# Shaping a nanobody against a Sphingomonas response regulator domain

This site asks a binder to cover greasy side chains while finding partners for the polar groups between them, because burying an unpaired hydrogen-bond donor or acceptor costs energy. The target is a response regulatory domain-containing protein from Sphingomonas, and the binder is a nanobody. All structures and outcomes here are computed, not measured, so real binding may differ.

Target sequence: MVLIVEDQPLHAKLFRDTLNASGFRSVTSATGLEGGLMAARIRPDLILIDVILPDMDGRTLIATLSSDQGADTVPIMAISARQDREMEESCLAAGASSFTAKPVVLAALVREARRLVGVTA

Starting nanobody: EVQLVESGGGLVQPGGSLRLSCAASGYTGIIEVMGWYRQAPGKGREFVAAIYVLGQAVYADSVKGRFTISRDNSKNTVYLQMNSLRAEDTAVYYCAAEESETSGSPYWGQGTQVTVSS

In silico complex, binder last:
Amino acid sequence: MVLIVEDQPLHAKLFRDTLNASGFRSVTSATGLEGGLMAARIRPDLILIDVILPDMDGRTLIATLSSDQGADTVPIMAISARQDREMEESCLAAGASSFTAKPVVLAALVREARRLVGVTA
Amino acid sequence: EVQLVESGGGLVQPGGSLRLSCAASGYTGIIEVMGWYRQAPGKGREFVAAIYVLGQAVYADSVKGRFTISRDNSKNTVYLQMNSLRAEDTAVYYCAAEESETSGSPYWGQGTQVTVSS
Repeated sequence: MVLIVEDQPLHAKLFRDTLNASGFRSVTSATGLEGGLMAARIRPDLILIDVILPDMDGRTLIATLSSDQGADTVPIMAISARQDREMEESCLAAGASSFTAKPVVLAALVREARRLVGVTA
Repeated sequence: EVQLVESGGGLVQPGGSLRLSCAASGYTGIIEVMGWYRQAPGKGREFVAAIYVLGQAVYADSVKGRFTISRDNSKNTVYLQMNSLRAEDTAVYYCAAEESETSGSPYWGQGTQVTVSS
């Protein structure tokens, strides 16, 4: 199960449909607050978080979800339109397992998702 | 602000074809996703197809195999080739676009009418 936290509807649909076509089950949340609640409810195996969210900085969500996991670490992929090293480093420092710059190469998204899910076991 | 202008709608007989175009202007970043929605009389707006800046496309099940979406990134223009048209394809077709650096709702065009009638 993959949780996608992305507020832009066409982006969310592309990510969801691409992952589902590749054998994942995925759901989307349009806000950081909804994403945090959904993560607690469904206990996903992977979380994709867009840094730009309507209600909070996505790095804040990453930090919250990363610190709440205890012994059960769920990998987080950060997705950002900003490609600079400062953004990447801040996402990783907040607890993201990887950083992916937009525009997203969808085949690489699937490959990274498979890699991250494989390392959480 | 991003402006979207649709063209190519019209009246066509069942089994016919139309090609819709939508040109974007006024953008400041990459228009990462472009696509089409449609709204039939008395119904909500429904997804038809979308295409990613890198070429990957997704379609609603009701149009798979009949419609093909494509885009020209040098013009930021998206096309919808509609073949084997049916009466249930009758709707106003709306272009939608999302930039990589924004959040919220897509930008919308004003719509172009497609009517499939014998």

Numbering runs sequentially along each chain, without an antibody scheme. Target residues are marked as such, and all others belong to the binder.

The site includes a helix bearing target P9, L10, H11, K13 and L14, a preceding loop with target D7 and Q8, and a stretch from target K102 to L106. Of the nanobody's binding loops, CDR3 meets the start of the helix and the loop before it, while CDR1 and CDR2 bridge the helix and the stretch around target P103.

Each mutant is made from, and compared with, the best design so far, called the reference.

## CDR3 at the start of the helix

Problem: What happens when E98K and G104Y are made together in CDR3?

Solution: The pair is predicted to impair binding severely and is dropped. In the reference, E98 hydrogen-bonds to the backbone of target L10 and H11 and to that histidine's side chain, while the G104 backbone bonds to target D7. The mutant cannot be placed reliably. A helix's first turn exposes NH groups that suit a carboxylate, so lysine is a plausible culprit, though the tyrosine may contribute.

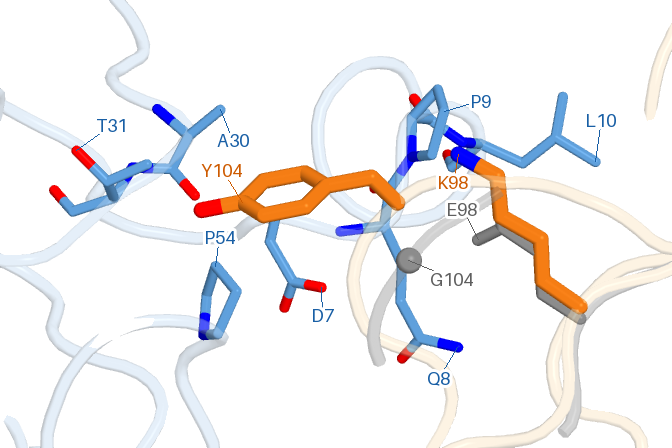
E98K and G104Y are overlaid on the reference pose near target D7, Q8, P9 and L10, with old side chains gray, new ones orange and target residues blue. Here and below, any dashes link polar atoms that lie close in one sampled model; the text goes by what most predictions agree on, which may be fewer bonds.

Problem: Does T102R, a long cation replacing a small polar residue in CDR3, matter?

Solution: It is predicted to be neutral, and T102 stays. The side-chain hydrogen bond to target Q8 disappears while the backbone bond survives, suggesting that the hydroxyl adds little.

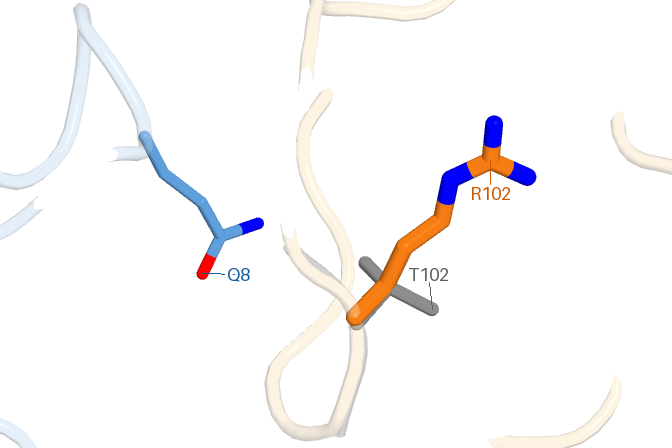
T102R is shown beside target Q8.

## The helix face and its flanking loops

Problem: How does Y52N, which trades a CDR2 aromatic ring for a small amide, fare?

Solution: It is predicted to improve binding and becomes the reference. Y52 lies against target L14, P103, V104 and L106 and bonds to the target V104 backbone, whereas N52 only grazes this patch. Meanwhile L54 reaches target P103 and Q56 bonds to the target L106 backbone, although framework F47 leaves target L10. Removing the ring may let its neighbors settle more comfortably.

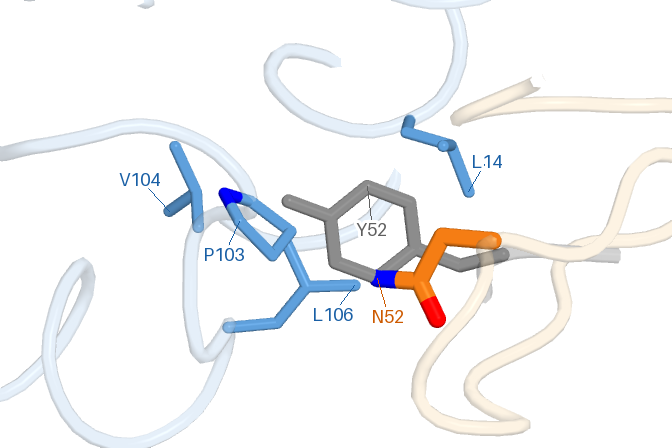
Y52N is shown among target L14, P103, V104 and L106.

Problem: With N52 in place, what does T102R do?

Solution: The predicted effect is again negligible, so the reference stands. As before, arginine holds target Q8 through its backbone alone.

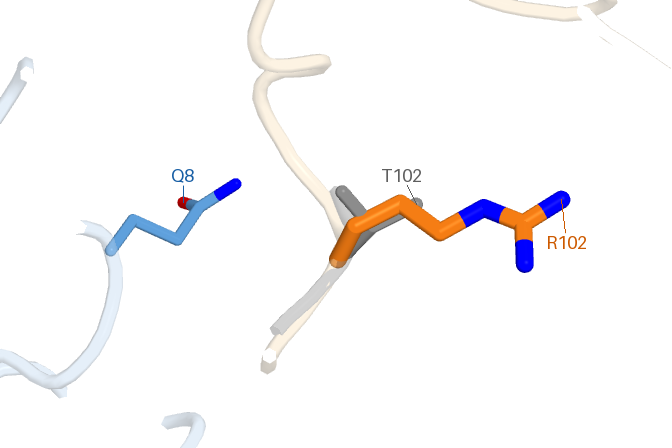
T102R appears next to target Q8.

Problem: What follows from A50P in CDR2 together with A97I in CDR3?

Solution: Predicted binding hardly moves, and neither is kept. Both alanines sit at the edge of contact. P50 now rests on target L10, K13 and L14, while I97 still only brushes target L10. F47 gains target P9 and L10, and N52 bonds to the target V104 backbone, but E32 loses its bond to target H11. The gains and the loss may cancel.

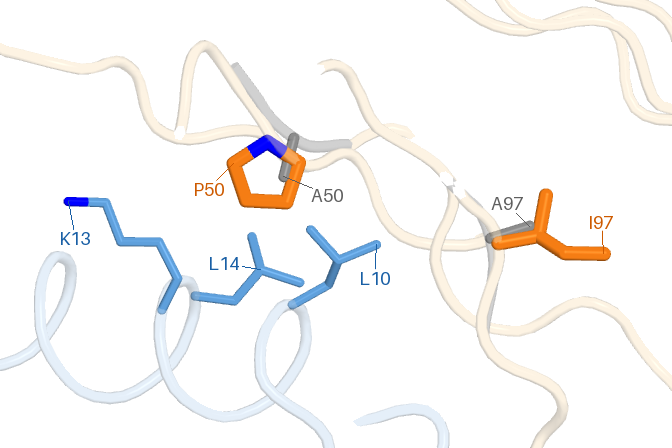
A50P and A97I are shown with target L10, K13 and L14.

## Around target P103

Problem: What is the effect of L54Y in CDR2 with S100E in CDR3?

Solution: The combination is predicted to be neutral and is set aside. Y54 keeps leucine's contacts with target P103 and V105, adds target V104 and bonds to the target P103 backbone. E100 leans on target A81 and K102, which serine scarcely reaches, and E32 and N52 bond to the target V104 backbone. The new polar contacts may only repay the cost of shedding water.

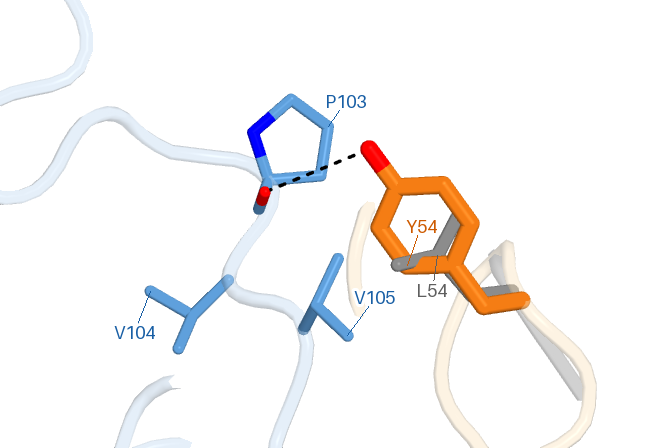
L54Y is shown against target P103, V104 and V105.

Problem: How does the binder respond to E32D in CDR1 with S100L in CDR3?

Solution: The predicted effect is positive, and both mutations join the reference. The shorter D32 retains the hydrogen bond to target H11 but gives up target K102, while L100 covers target A81, K102 and P103. N52 gains target L14 and a bond to the target V104 backbone, Q56 gains target V105, and V33 loses target L14. Leucine plausibly suits a patch made of alanine, proline and lysine's hydrocarbon stem, but neither mutation is tested alone.

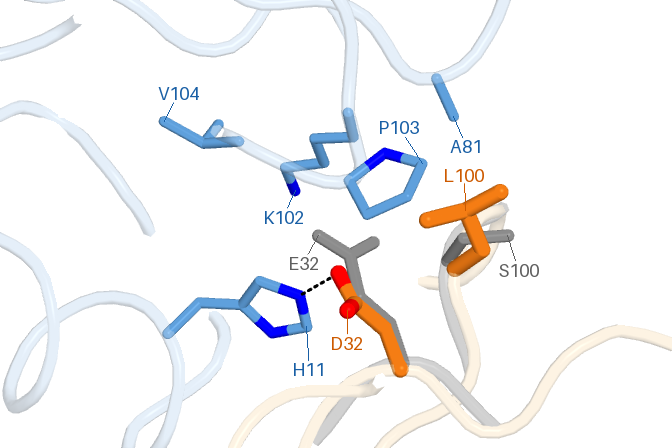
E32D and S100L are shown near target H11, A81, K102 and P103.

## The rims of the interface

Problem: What do V53Y in CDR2 and G104S in CDR3 change?

Solution: They leave predicted binding about the same and are not retained. Y53 touches target P103 just as valine does, so the ring finds no new partner. S104 rests against target D7 without glycine's backbone bond, and the T102 side chain loses its bond to target Q8.

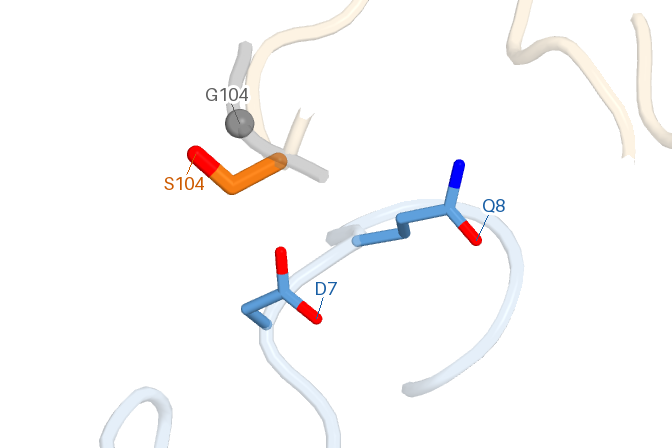
G104S is shown beside target D7 and Q8.

Problem: Does P106S, near the end of CDR3, make a difference?

Solution: No appreciable change is predicted, and proline stays. Its ring sits against target P9, which serine only skims, so this contact appears to be minor.

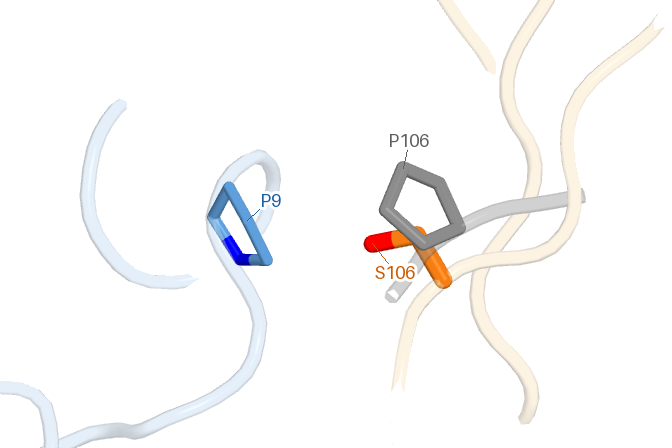
P106S is shown opposite target P9.

Problem: What comes of combining L54S and Q56M in CDR2?

Solution: The predicted effect is neutral, leaving the reference unchanged. S54 exchanges nonpolar contact with target P103 and V105 for a bond to the target V104 backbone. M56 makes the opposite trade, giving up target V105 and the bond to the target L106 backbone to lie among target L14, T18, V104 and L106. These exchanges may offset each other.

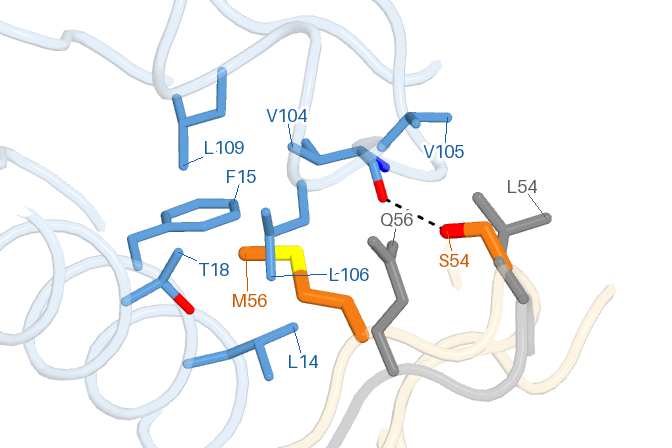
L54S and Q56M are shown with target L14, T18, V104, V105 and L106.

Problem: How does T102R behave now that D32 and L100 are present?

Solution: It is still predicted to be neutral and is not adopted. The backbone bond to target Q8 again persists without the side-chain bond.

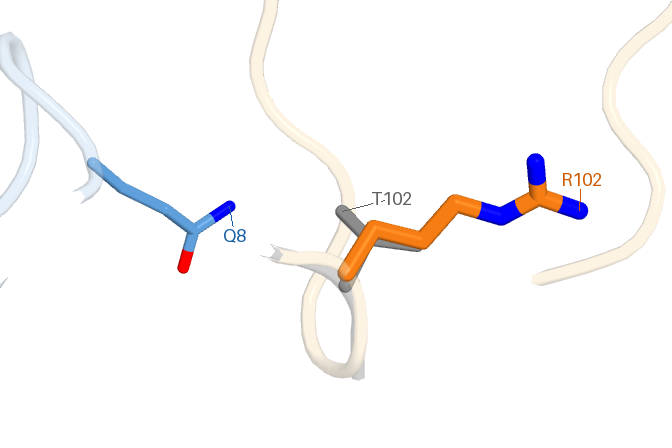
T102R is drawn with target Q8.

## The helix tip and the patch around target L106

Problem: What results from E98D and E101W in CDR3?

Solution: This mutant is predicted to diminish binding and is discarded. D98 preserves glutamate's hydrogen bonds to target L10 and H11, with some packing shifted from target P9 to target H11. W101 touches target A81, as E101 does. Such similar contacts do not explain the decline, and either mutation could be responsible.

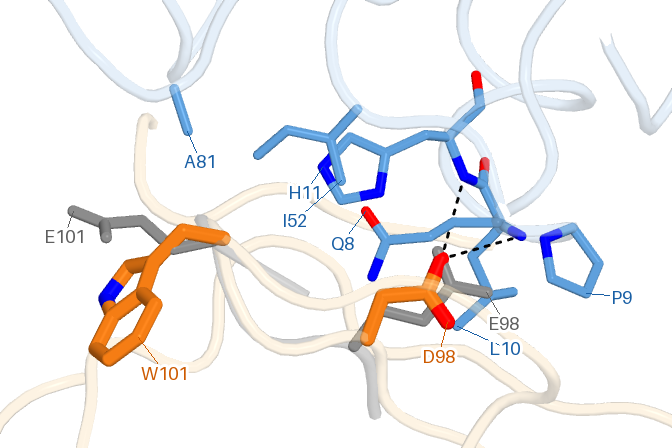
E98D and E101W are shown near target Q8, P9, L10, H11 and A81.

Problem: How do Q56V in CDR2 and A96L in CDR3 affect the design?

Solution: Together they are predicted to be deleterious, so the reference holds. V56 touches target L14 but gives up glutamine's contacts with target V105 and L106, including the backbone bond. L96 presses on target L10, which alanine hardly meets. A branched residue at 56 or extra bulk at 96 may fit poorly, but the two cannot be separated.

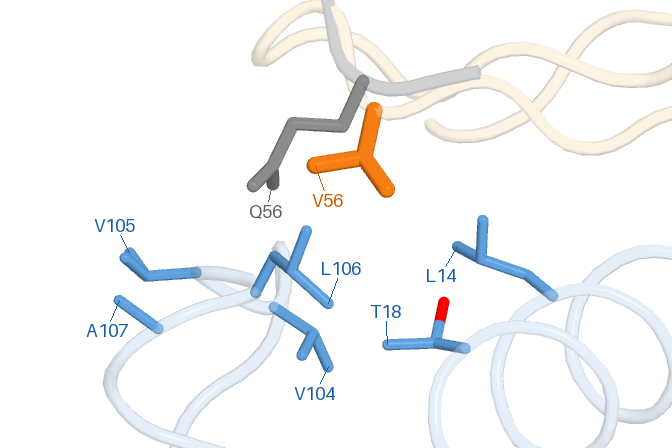
Q56V is shown among target L14, V104, V105 and L106.

Problem: What happens with T102V and G104D in CDR3?

Solution: Binding is predicted to stay level, and neither is carried forward. V102 keeps only the backbone bond to target Q8. D104 makes no lasting contact, perhaps because target D7 shares its charge, while S105 gains a bond to target Q8 that may compensate.

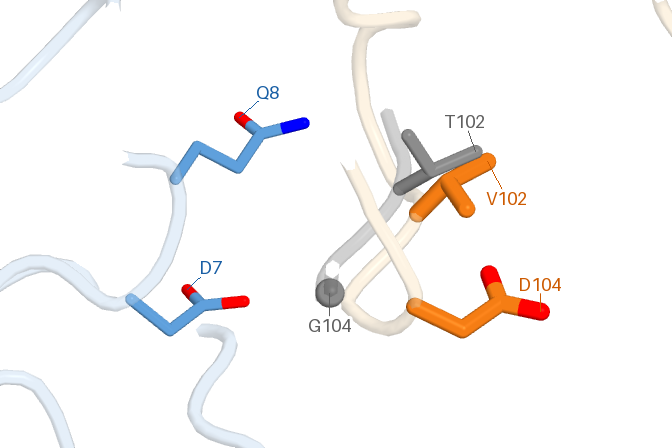
T102V and G104D are shown beside target D7 and Q8.

Problem: What does E98K do when paired with L100W in CDR3?

Solution: The predicted effect is strongly negative, and the mutant is rejected. No dependable bound arrangement emerges to compare with the E98 bonds at the helix tip or the L100 packing on target A81, K102 and P103. Both mutants containing E98K fail this way, which implicates lysine without clearing the bulky tryptophan.

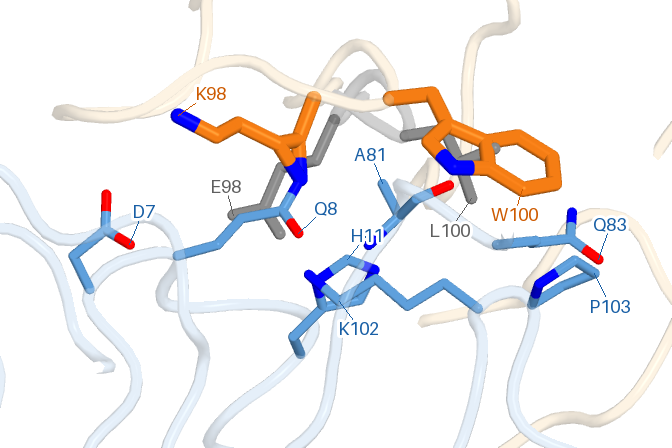
E98K and L100W are shown near target Q8, H11, A81, K102 and P103.

Problem: What is the outcome of Q56G in CDR2 combined with T102R in CDR3?

Solution: The pair is predicted to boost binding and becomes the reference. G56 gives up glutamine's packing and backbone bond, remaining only faintly in touch with target L14 and L106. R102 keeps the backbone bond to target Q8, and S103 gains a bond to target D7. Since T102R alone is neutral on the same reference, Q56G appears to make the difference, alone or jointly with arginine. The lost contacts do not explain a gain, though glycine may let CDR2 turn with less strain.

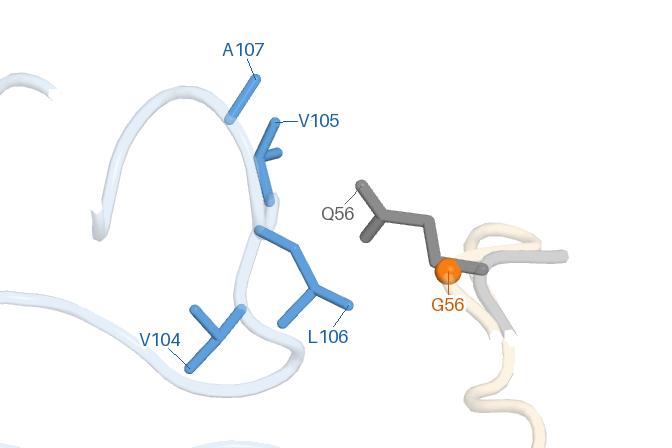
Q56G is shown beside target V104, V105, L106 and A107.

Problem: Does N52D, an acid replacing a similarly sized amide in CDR2, matter?

Solution: It is predicted to impair binding, so N52 stays. D52 still touches target L14 but loses the hydrogen bond to the target V104 backbone. Asparagine and tyrosine can donate to a backbone carbonyl, whereas charged aspartate cannot, and its charge probably sits poorly in this nonpolar patch.

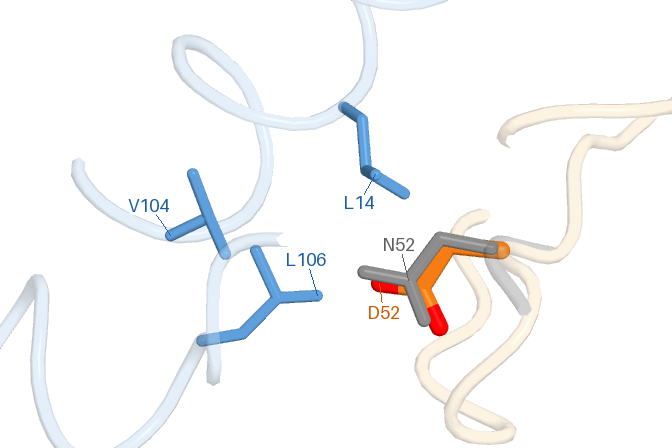
N52D is shown with target L14, V104 and L106.

## What this target wants from a binder

The best design carries E32D, Y52N, Q56G, S100L and T102R. It is predicted to bind far better than the start, with moderate confidence in the modelled interface.

Final sequence: EVQLVESGGGLVQPGGSLRLSCAASGYTGIIDVMGWYRQAPGKGREFVAAINVLGGAVYADSVKGRFTISRDNSKNTVYLQMNSLRAEDTAVYYCAAEELERSGSPYWGQGTQVTVSS

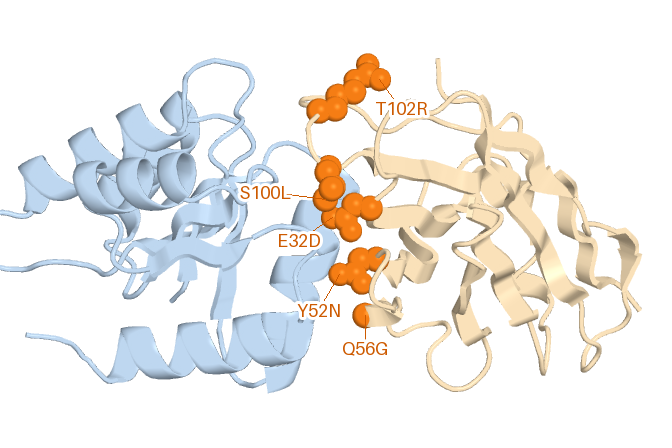
The final complex shows the target in pale blue and the binder in pale orange, with side chains that differ from the start as orange spheres.

The predictions favor glutamate at 98, capping the helix at target L10 and H11, with V33, Y37, F47 and V58 lying along that helix, although these four are never varied. They favor a short acid at 32 for target H11, together with leucine at 100 for the patch around target A81 and P103. In CDR2, they prefer a small, uncharged hydrogen-bond donor at 52 and glycine at 56, the latter tested only alongside R102.

Positions 53, 54, 102, 104 and 106 appear more forgiving, and added contacts alone often bring no predicted gain. The predictions argue against aspartate at 52, the pairs E98D with E101W and Q56V with A96L, and above all designs that put lysine at 98.